# Trying substitutions in a minibinder against a Bradyrhizobium immunity-domain protein

The surface this binder covered, on the immunity MXAN-0049 protein domain-containing protein from Bradyrhizobium, ran from an exposed strand edge across a tryptophan-bearing loop to a leucine-rich patch bordered by charged side chains. The 70-residue minibinder met these with a short strand, a long loop and two helices. All structures and binding outcomes here were computed by a prediction model, not measured at the bench.

Target sequence: MARLLVDDEGEPRAEADLPWLGGHVLVLREHAAKVLAPLLDRSGELLPLACPDADLWLFNVLTVVDALDEEKSELVRFDDGDILDVERYAFRPELADGLTVFKVPQLLRGPLFLGDEFVSAVKAAGLRGPEFIQLWP

Starting binder: SPPSVFQARFSPSSAVDPSRPSLPREAYEEGERSAAFDDLLESILEALREGYGGEDSELYRQLQALLEAR

Co-folded model of the target and the binder:
């Protein structure tokens, strides 16, 4: 049975509970999905992903909150005003409070934003794969 | 104090091998289509375009077909 994760030379690597599929998508192995489902189900839906050597899930975030503070963020925009890039994030704390996984309407195909509870749950369960970069404050 | 907001960063060594997974057709064709679902599919396509071997994968072909059927 071929392995889900290998290094550049085809050697087995440490198994990730949250393997990488770009920075904007969450993929979960069965253990991560079981642990995180109570949090994730509040913010979206887990969709199955067929794989011969692993039980995988994709997370579809359904929580979109206008929590990006466009005045306090350092933004780069296209000529039409759409956001090209965010050099420094700022959020509206009253809108971001209590969110676990969300997107902002200005960046619907951009990053998944993660709240304190999600990050704490991953760390407490010892789930492997991600490192967390604090964007704000 | 205000809440904190994070982004995940991953090691390339933990990458999904794009040749391994596929979409279980019934789970993805039977659900209600939404803008969030389309955004998910597009995000995965972007990741596969930027990743090793991704554009040649069955997963990529299936995601494209789902989006084109809109």
């Amino acid at each position: 049975m071929a392995r889900l994760l290998v290094d550049d030379e085809g050697e087995p690597r440490a198994e990730a509970d949250l393997p990488w599929l770009g920075g904007h998508v969450l993929v979960l192995r069965e253990h991560a999905a079981k642990v995180l489902a109570p949090l994730l189900d509040r913010s979206g839906e887990l969709l199955p992903l067929a794989c011969p050597d692993a039980d995988l899930w994709l997370f579809n975030v359904l929580t979109v909150v206008d929590a990006l503070d466009e005045e306090k963020s350092e933004l780069v925009r296209f000529d039409d005003g759409d956001i090209l890039d965010v050099e420094r994030y700022a959020f509206r704390p009253e809108l971001a409070d209590g969110l676990t996984v969300f997107k902002v309407p200005q960046l619907l195909r951009g990053p998944l934003f993660l709240g304190d509870e999600f990050v704490s749950a991953v760390k407490a369960a010892g789930l492997r794969g991600p490192e967390f970069i604090q964007l704000w404050p | 104090s205000p809440p904190s907001v994070f982004q995940a960063r991953f090691s390339p060594s933990s990458a999904v091998d794009p040749s391994r997974p596929s979409l279980p057709r019934e789970a993805y064709e039977e659900g209600e289509r939404s803008a969030a679902f389309d955004d998910l599919l597009e995000s995965i396509l972007e990741a596969l375009r930027e990743g090793y071997g991704g554009e040649d994968s069955e997963l990529y072909r299936q995601l494209q077909a789902l989006l084109e059927a809109r």

Residues belong to the binder unless marked as the target's.

1. Ser14Asp/Leu40Ile came out far behind the starting design in the prediction. Asp14 kept the backbone hydrogen bond to target Trp20 and added contact with target Ala16. In the second helix, Leu40 had rested against target Asn60, whereas Ile40 only grazed the surface, perhaps because it branches closer to the backbone.

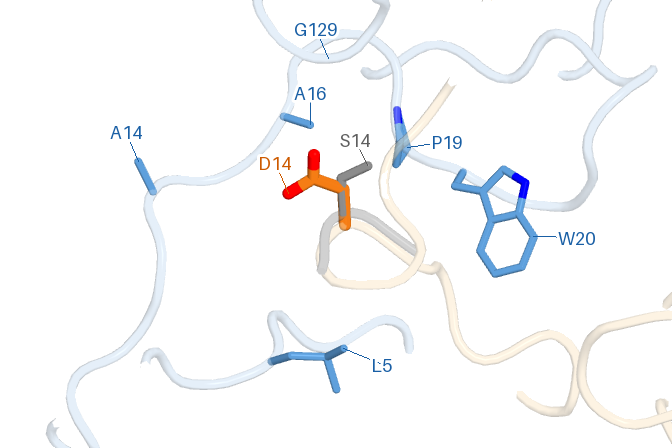
Ser14Asp near target Ala16, Pro19 and Trp20, with the old side chain gray, the new one orange and target residues blue. Only one of the repeated predictions is pictured each time, with dashes for its possible hydrogen bonds; some don't hold up in repeat predictions, and the text doesn't count them.

2. With Leu40Phe/Leu48Pro, the prediction put the variant far behind. Phe40 lost leucine's contact with target Asn60, Pro48 lost a light touch on target Leu21, and the binder shifted position. A bulky ring or a helix-breaking proline could each have unsettled the second helix.

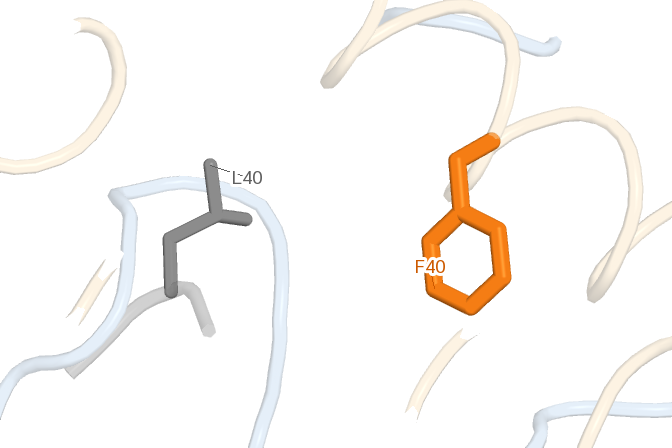
Leu40Phe, with the old binder overlaid on the new pose and no target residue near enough to draw.

3. Ala15Arg/Leu59Asp also finished far behind in the prediction. Arg15 lay against target Trp20 as alanine had, while Asp59 gave up a faint contact with target Leu49. These small differences hardly explained the drop, though a charge replacing leucine may have destabilized the third helix.

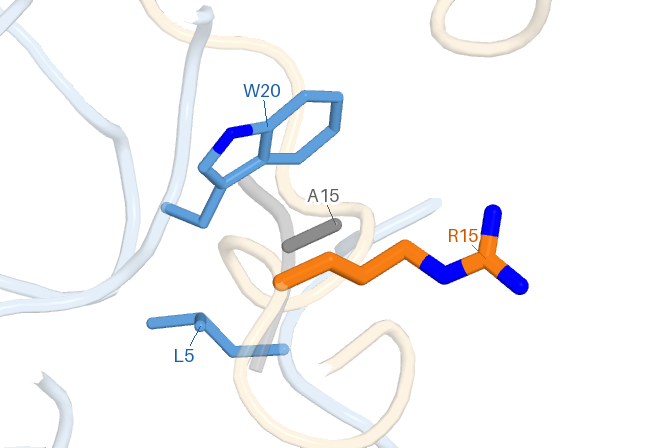
Ala15Arg beside target Leu5 and Trp20.

4. Leu23Tyr/Ala47Val fell far behind, with no reliable binding arrangement predicted. Leu23 had brushed target Leu49, and Ala47 had sat against target Leu21. Both replacements were larger, so crowding was a plausible cause.

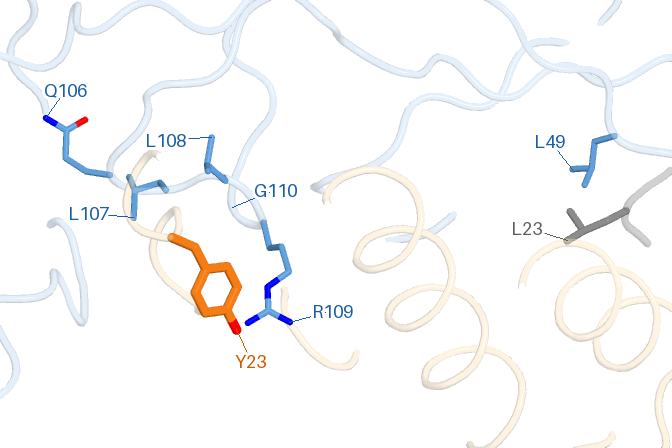
Leu23Tyr overlaid on the earlier design's pose, near target Leu49, Leu108 and Arg109.

5. For Phe6Gly/Ile44Gln, the prediction was again far behind, and the binder could not be placed with confidence. Phe6 had covered target Leu114, Val119 and Ile133, among others, while Ile44 had nestled against target Leu21, Val25 and Leu58. Removing the ring and making the helix position polar probably weakened both hydrophobic anchors.

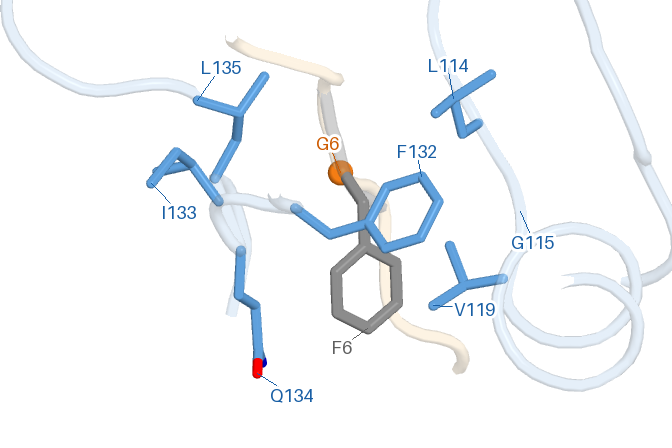
Phe6Gly among target Leu114, Val119, Phe132 and Ile133.

6. Gln7Glu/Glu30Arg came out ahead in the prediction and became the current lead. Glu7 preserved the backbone pairing with target Ile133 and the contact with target Leu135, but left target Pro111. Glu30 had made no lasting contact, whereas Arg30 hydrogen-bonded to the backbone of target Leu46 and lay along target Leu47. Arginine's reach and ability to donate hydrogen bonds offered a likely explanation, although Tyr28 lost contacts nearby and neither substitution was tested alone.

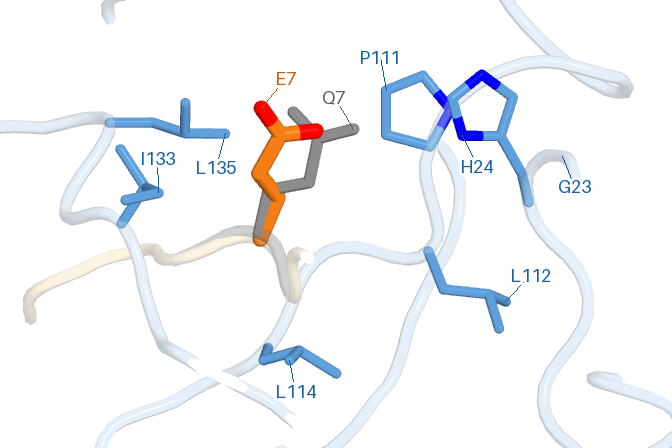
Gln7Glu near target Pro111, Ile133 and Leu135.

7. Ser11Asp/Asp39Ala landed behind the current lead in the prediction. Asp11, like serine, only skimmed target Trp20 and Gly129. Ala39 still touched target Arg109 but lost aspartate's salt bridge to it and the contact with target Leu108. Reduced coverage there may have mattered, as may the new charge in the loop.

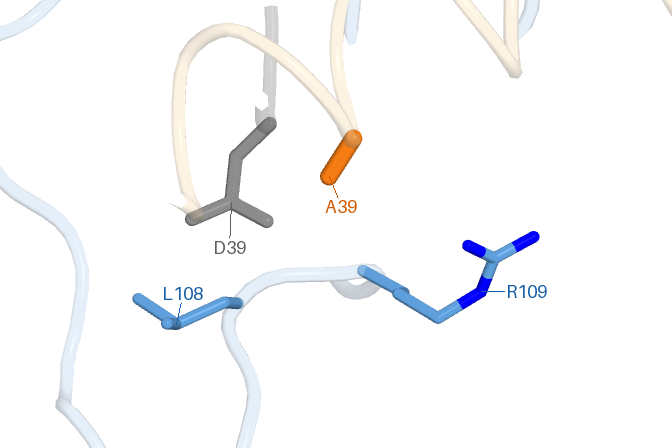
Asp39Ala beside target Leu108 and Arg109.

8. The prediction left Phe10Met/Pro24Met far behind. Phe10 had spanned target Leu18, Trp20, Gly129 and Pro130, while Met10 reached only target Pro19 and Trp20. Met24 kept proline's partners, target Pro48, Leu49 and Ala50. Flexible methionines may have been poor replacements for a broad ring and a loop-stiffening proline.

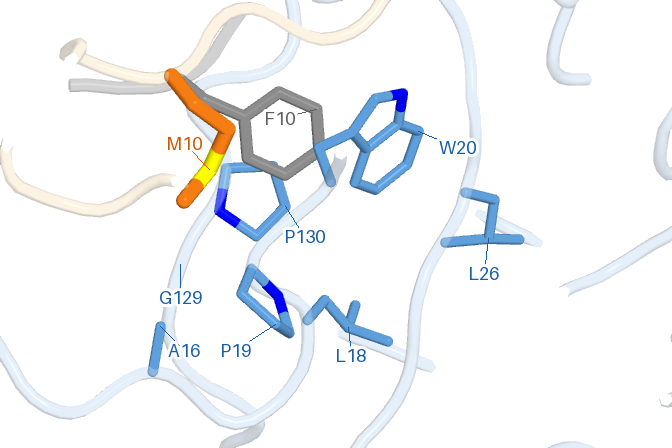
Phe10Met near target Leu18, Pro19, Trp20 and Pro130.

9. Val5Ala/Glu7Gln came out behind in the prediction. Ala5 retained the strand pairing and contact with target Phe91 and Trp136, but no longer reached target Phe102 or Phe113. Restoring Gln7 left that position's contacts unchanged, suggesting that the underfilled aromatic pocket was the larger cost.

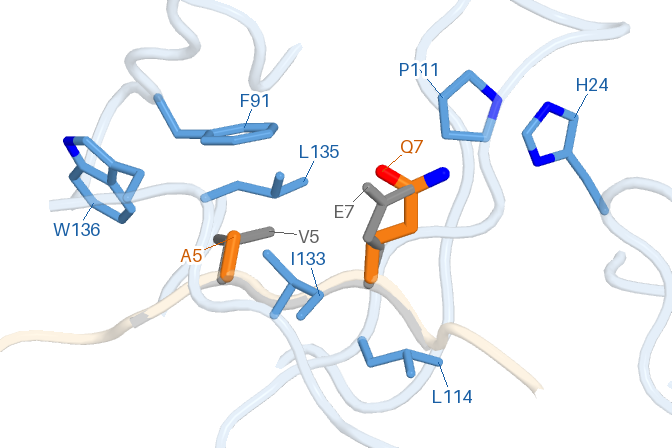
Val5Ala and Glu7Gln near target Phe91, Ile133, Leu135 and Trp136.

10. Ser34Tyr/Ser43Glu trailed far behind in the prediction. Where Ser43 had made only glancing contacts, Glu43 formed a salt bridge with target Lys103 and leaned on target Arg109. Tyr34, however, lost serine's hydrogen bond to target Asn60 and found no stable replacement. An added salt bridge was evidently no guarantee of improvement.

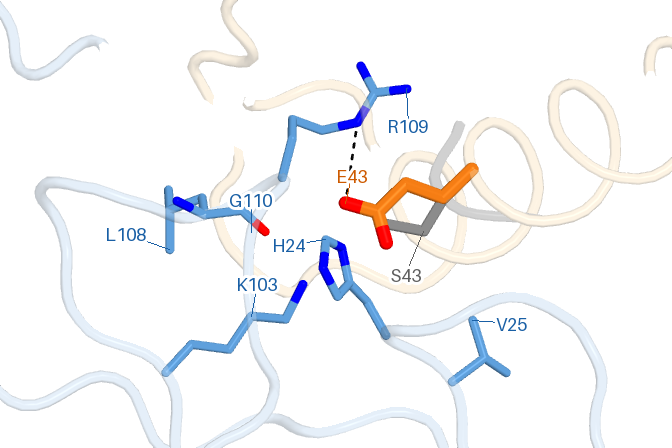
Ser43Glu near target Val25, Lys103 and Arg109.

11. Phe6Leu/Leu40Thr ended far behind, without a dependable predicted complex. Leucine offered less surface than Phe6 had spread across target Leu114, Val119 and Ile133. Threonine was shorter and more polar than Leu40, which had contacted target Leu58 and Asn60. Either change could have loosened the fit.

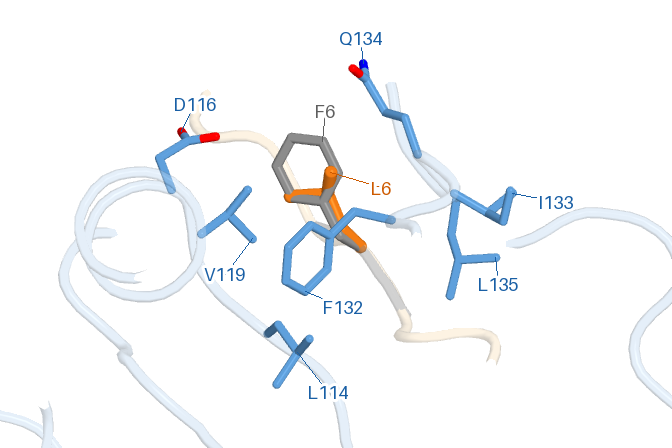
Phe6Leu among target Leu114, Val119, Phe132 and Ile133.

12. Phe6Tyr/Asp39Tyr came out about level in the prediction, and the current lead stayed. Tyr6 kept phenylalanine's contacts and added a hydrogen bond to target Asp116. Tyr39 lost the salt bridge but still covered target Leu108 and Arg109. This suggested that an aromatic ring suited position 6 and that the bridge was dispensable, though a gain and a loss might have cancelled.

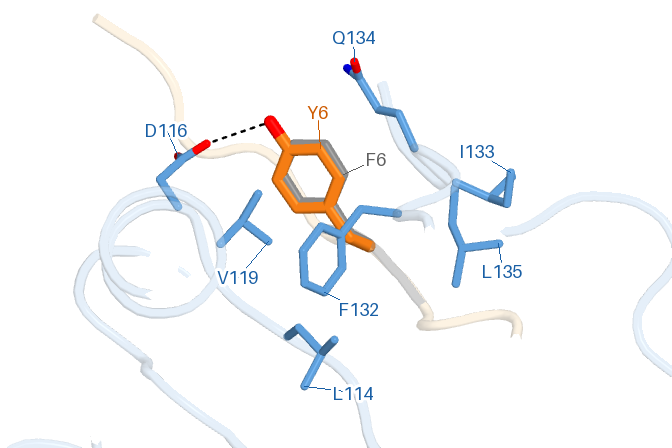
Phe6Tyr near target Leu114, Asp116 and Val119.

13. In the prediction, Ser14Asp/Gly31Ala fell behind. Asp14 again added contact with target Ala16 while holding the backbone bond to target Trp20. Ala31 settled against target Leu47, which glycine had only grazed, and Tyr28 regained contacts, while Phe10, Ser13 and Arg20 lost some. The contacts gave no clear explanation.

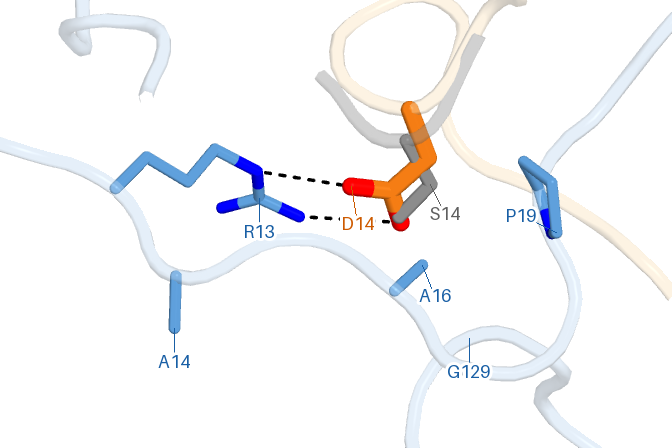
Ser14Asp near target Arg13, Ala16 and Pro19.

14. Ser14Asp/Pro21Val moved ahead in the prediction and became the current lead, keeping Glu7 and Arg30. This time Asp14 formed a salt bridge with target Arg13, alongside its contacts with target Ala16 and Trp20. Val21 kept proline's contact with target Leu49 and also reached target Cys51. Since Asp14 had appeared in two losing variants, valine may have supplied the gain or helped the loop position the aspartate.

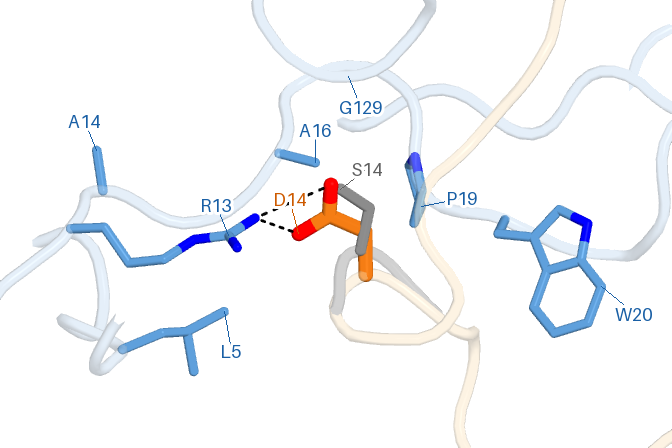
Ser14Asp near target Arg13, Ala16 and Trp20.

15. Ser11Asp/Phe37Met dropped behind the new lead in the prediction. Asp11 traded serine's faint touch on target Trp20 for a salt bridge with target Arg13, and Met37 contacted target Leu47 as phenylalanine had. Other salt bridges appeared too, but Ser34 lost its hydrogen bond to target Asn60. Losing the ring may have loosened that region, although Asp11 had now featured in two setbacks.

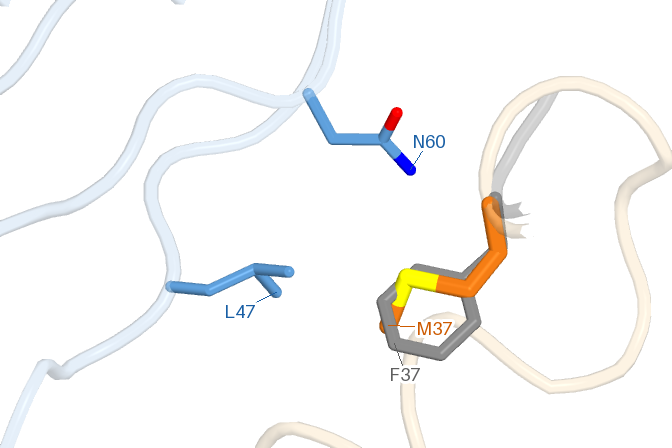
Phe37Met beside target Leu47 and Asn60.

16. Ser13Gly/Val16Pro came out far behind in the prediction. Gly13 lost serine's hydrogen bond to target Arg13. Pro16 kept contact with target Leu21 and reached target Leu56, but left target Pro19 and Val27. Both positions 14 and 16 lost their backbone bonds to target Trp20, probably because proline has no amide hydrogen to donate and constrains the loop.

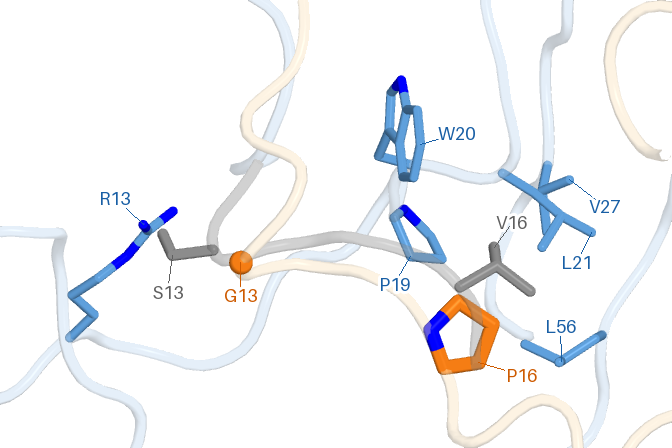
Val16Pro and Ser13Gly near target Arg13, Pro19, Trp20 and Leu21.

The best design was variant 14, carrying Gln7Glu/Ser14Asp/Pro21Val/Glu30Arg. It came out far ahead of the start in the prediction, with a confidently modelled interface.

Final binder: SPPSVFEARFSPSDAVDPSRVSLPREAYERGERSAAFDDLLESILEALREGYGGEDSELYRQLQALLEAR

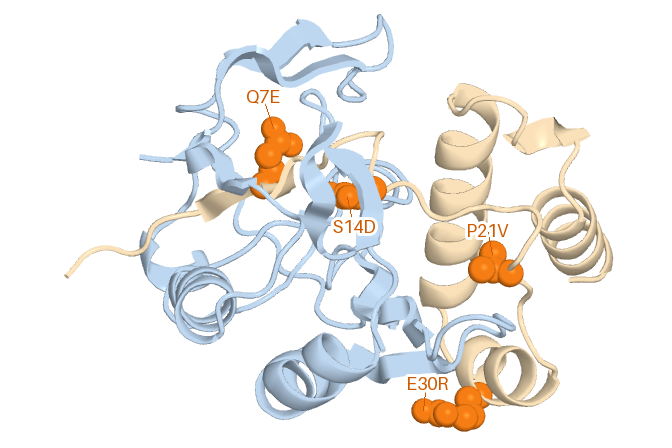
The whole final complex, with the target pale blue, the binder pale orange and side chains that differ from the start as orange spheres.

What did this target want? Substitutions came in pairs, so individual preferences remained inferences. Along the strand, the predictions favored backbone pairing with the target's edge, a valine-sized hydrophobic group at position 5 and an aromatic ring at 6. In the loop, they favored Phe10 and backbone bonds from positions 14 and 16 to target Trp20, with Ser13 and Asp14 facing target Arg13 and Val21 against target Leu49 and Cys51. Across the helices, they favored Arg30 reaching the backbone of target Leu46, small polar Ser34 beside target Asn60, and hydrophobic Phe37, Leu40 and Ile44 on the leucine-rich patch.

The predictions argued against shrinking the hydrophobic anchors, replacing Leu40, introducing proline at 16 or 48, adding bulk at 23 and 47 together, or placing aspartate at 11. Extra salt bridges were favored only when the surrounding packing and hydrogen bonds largely survived.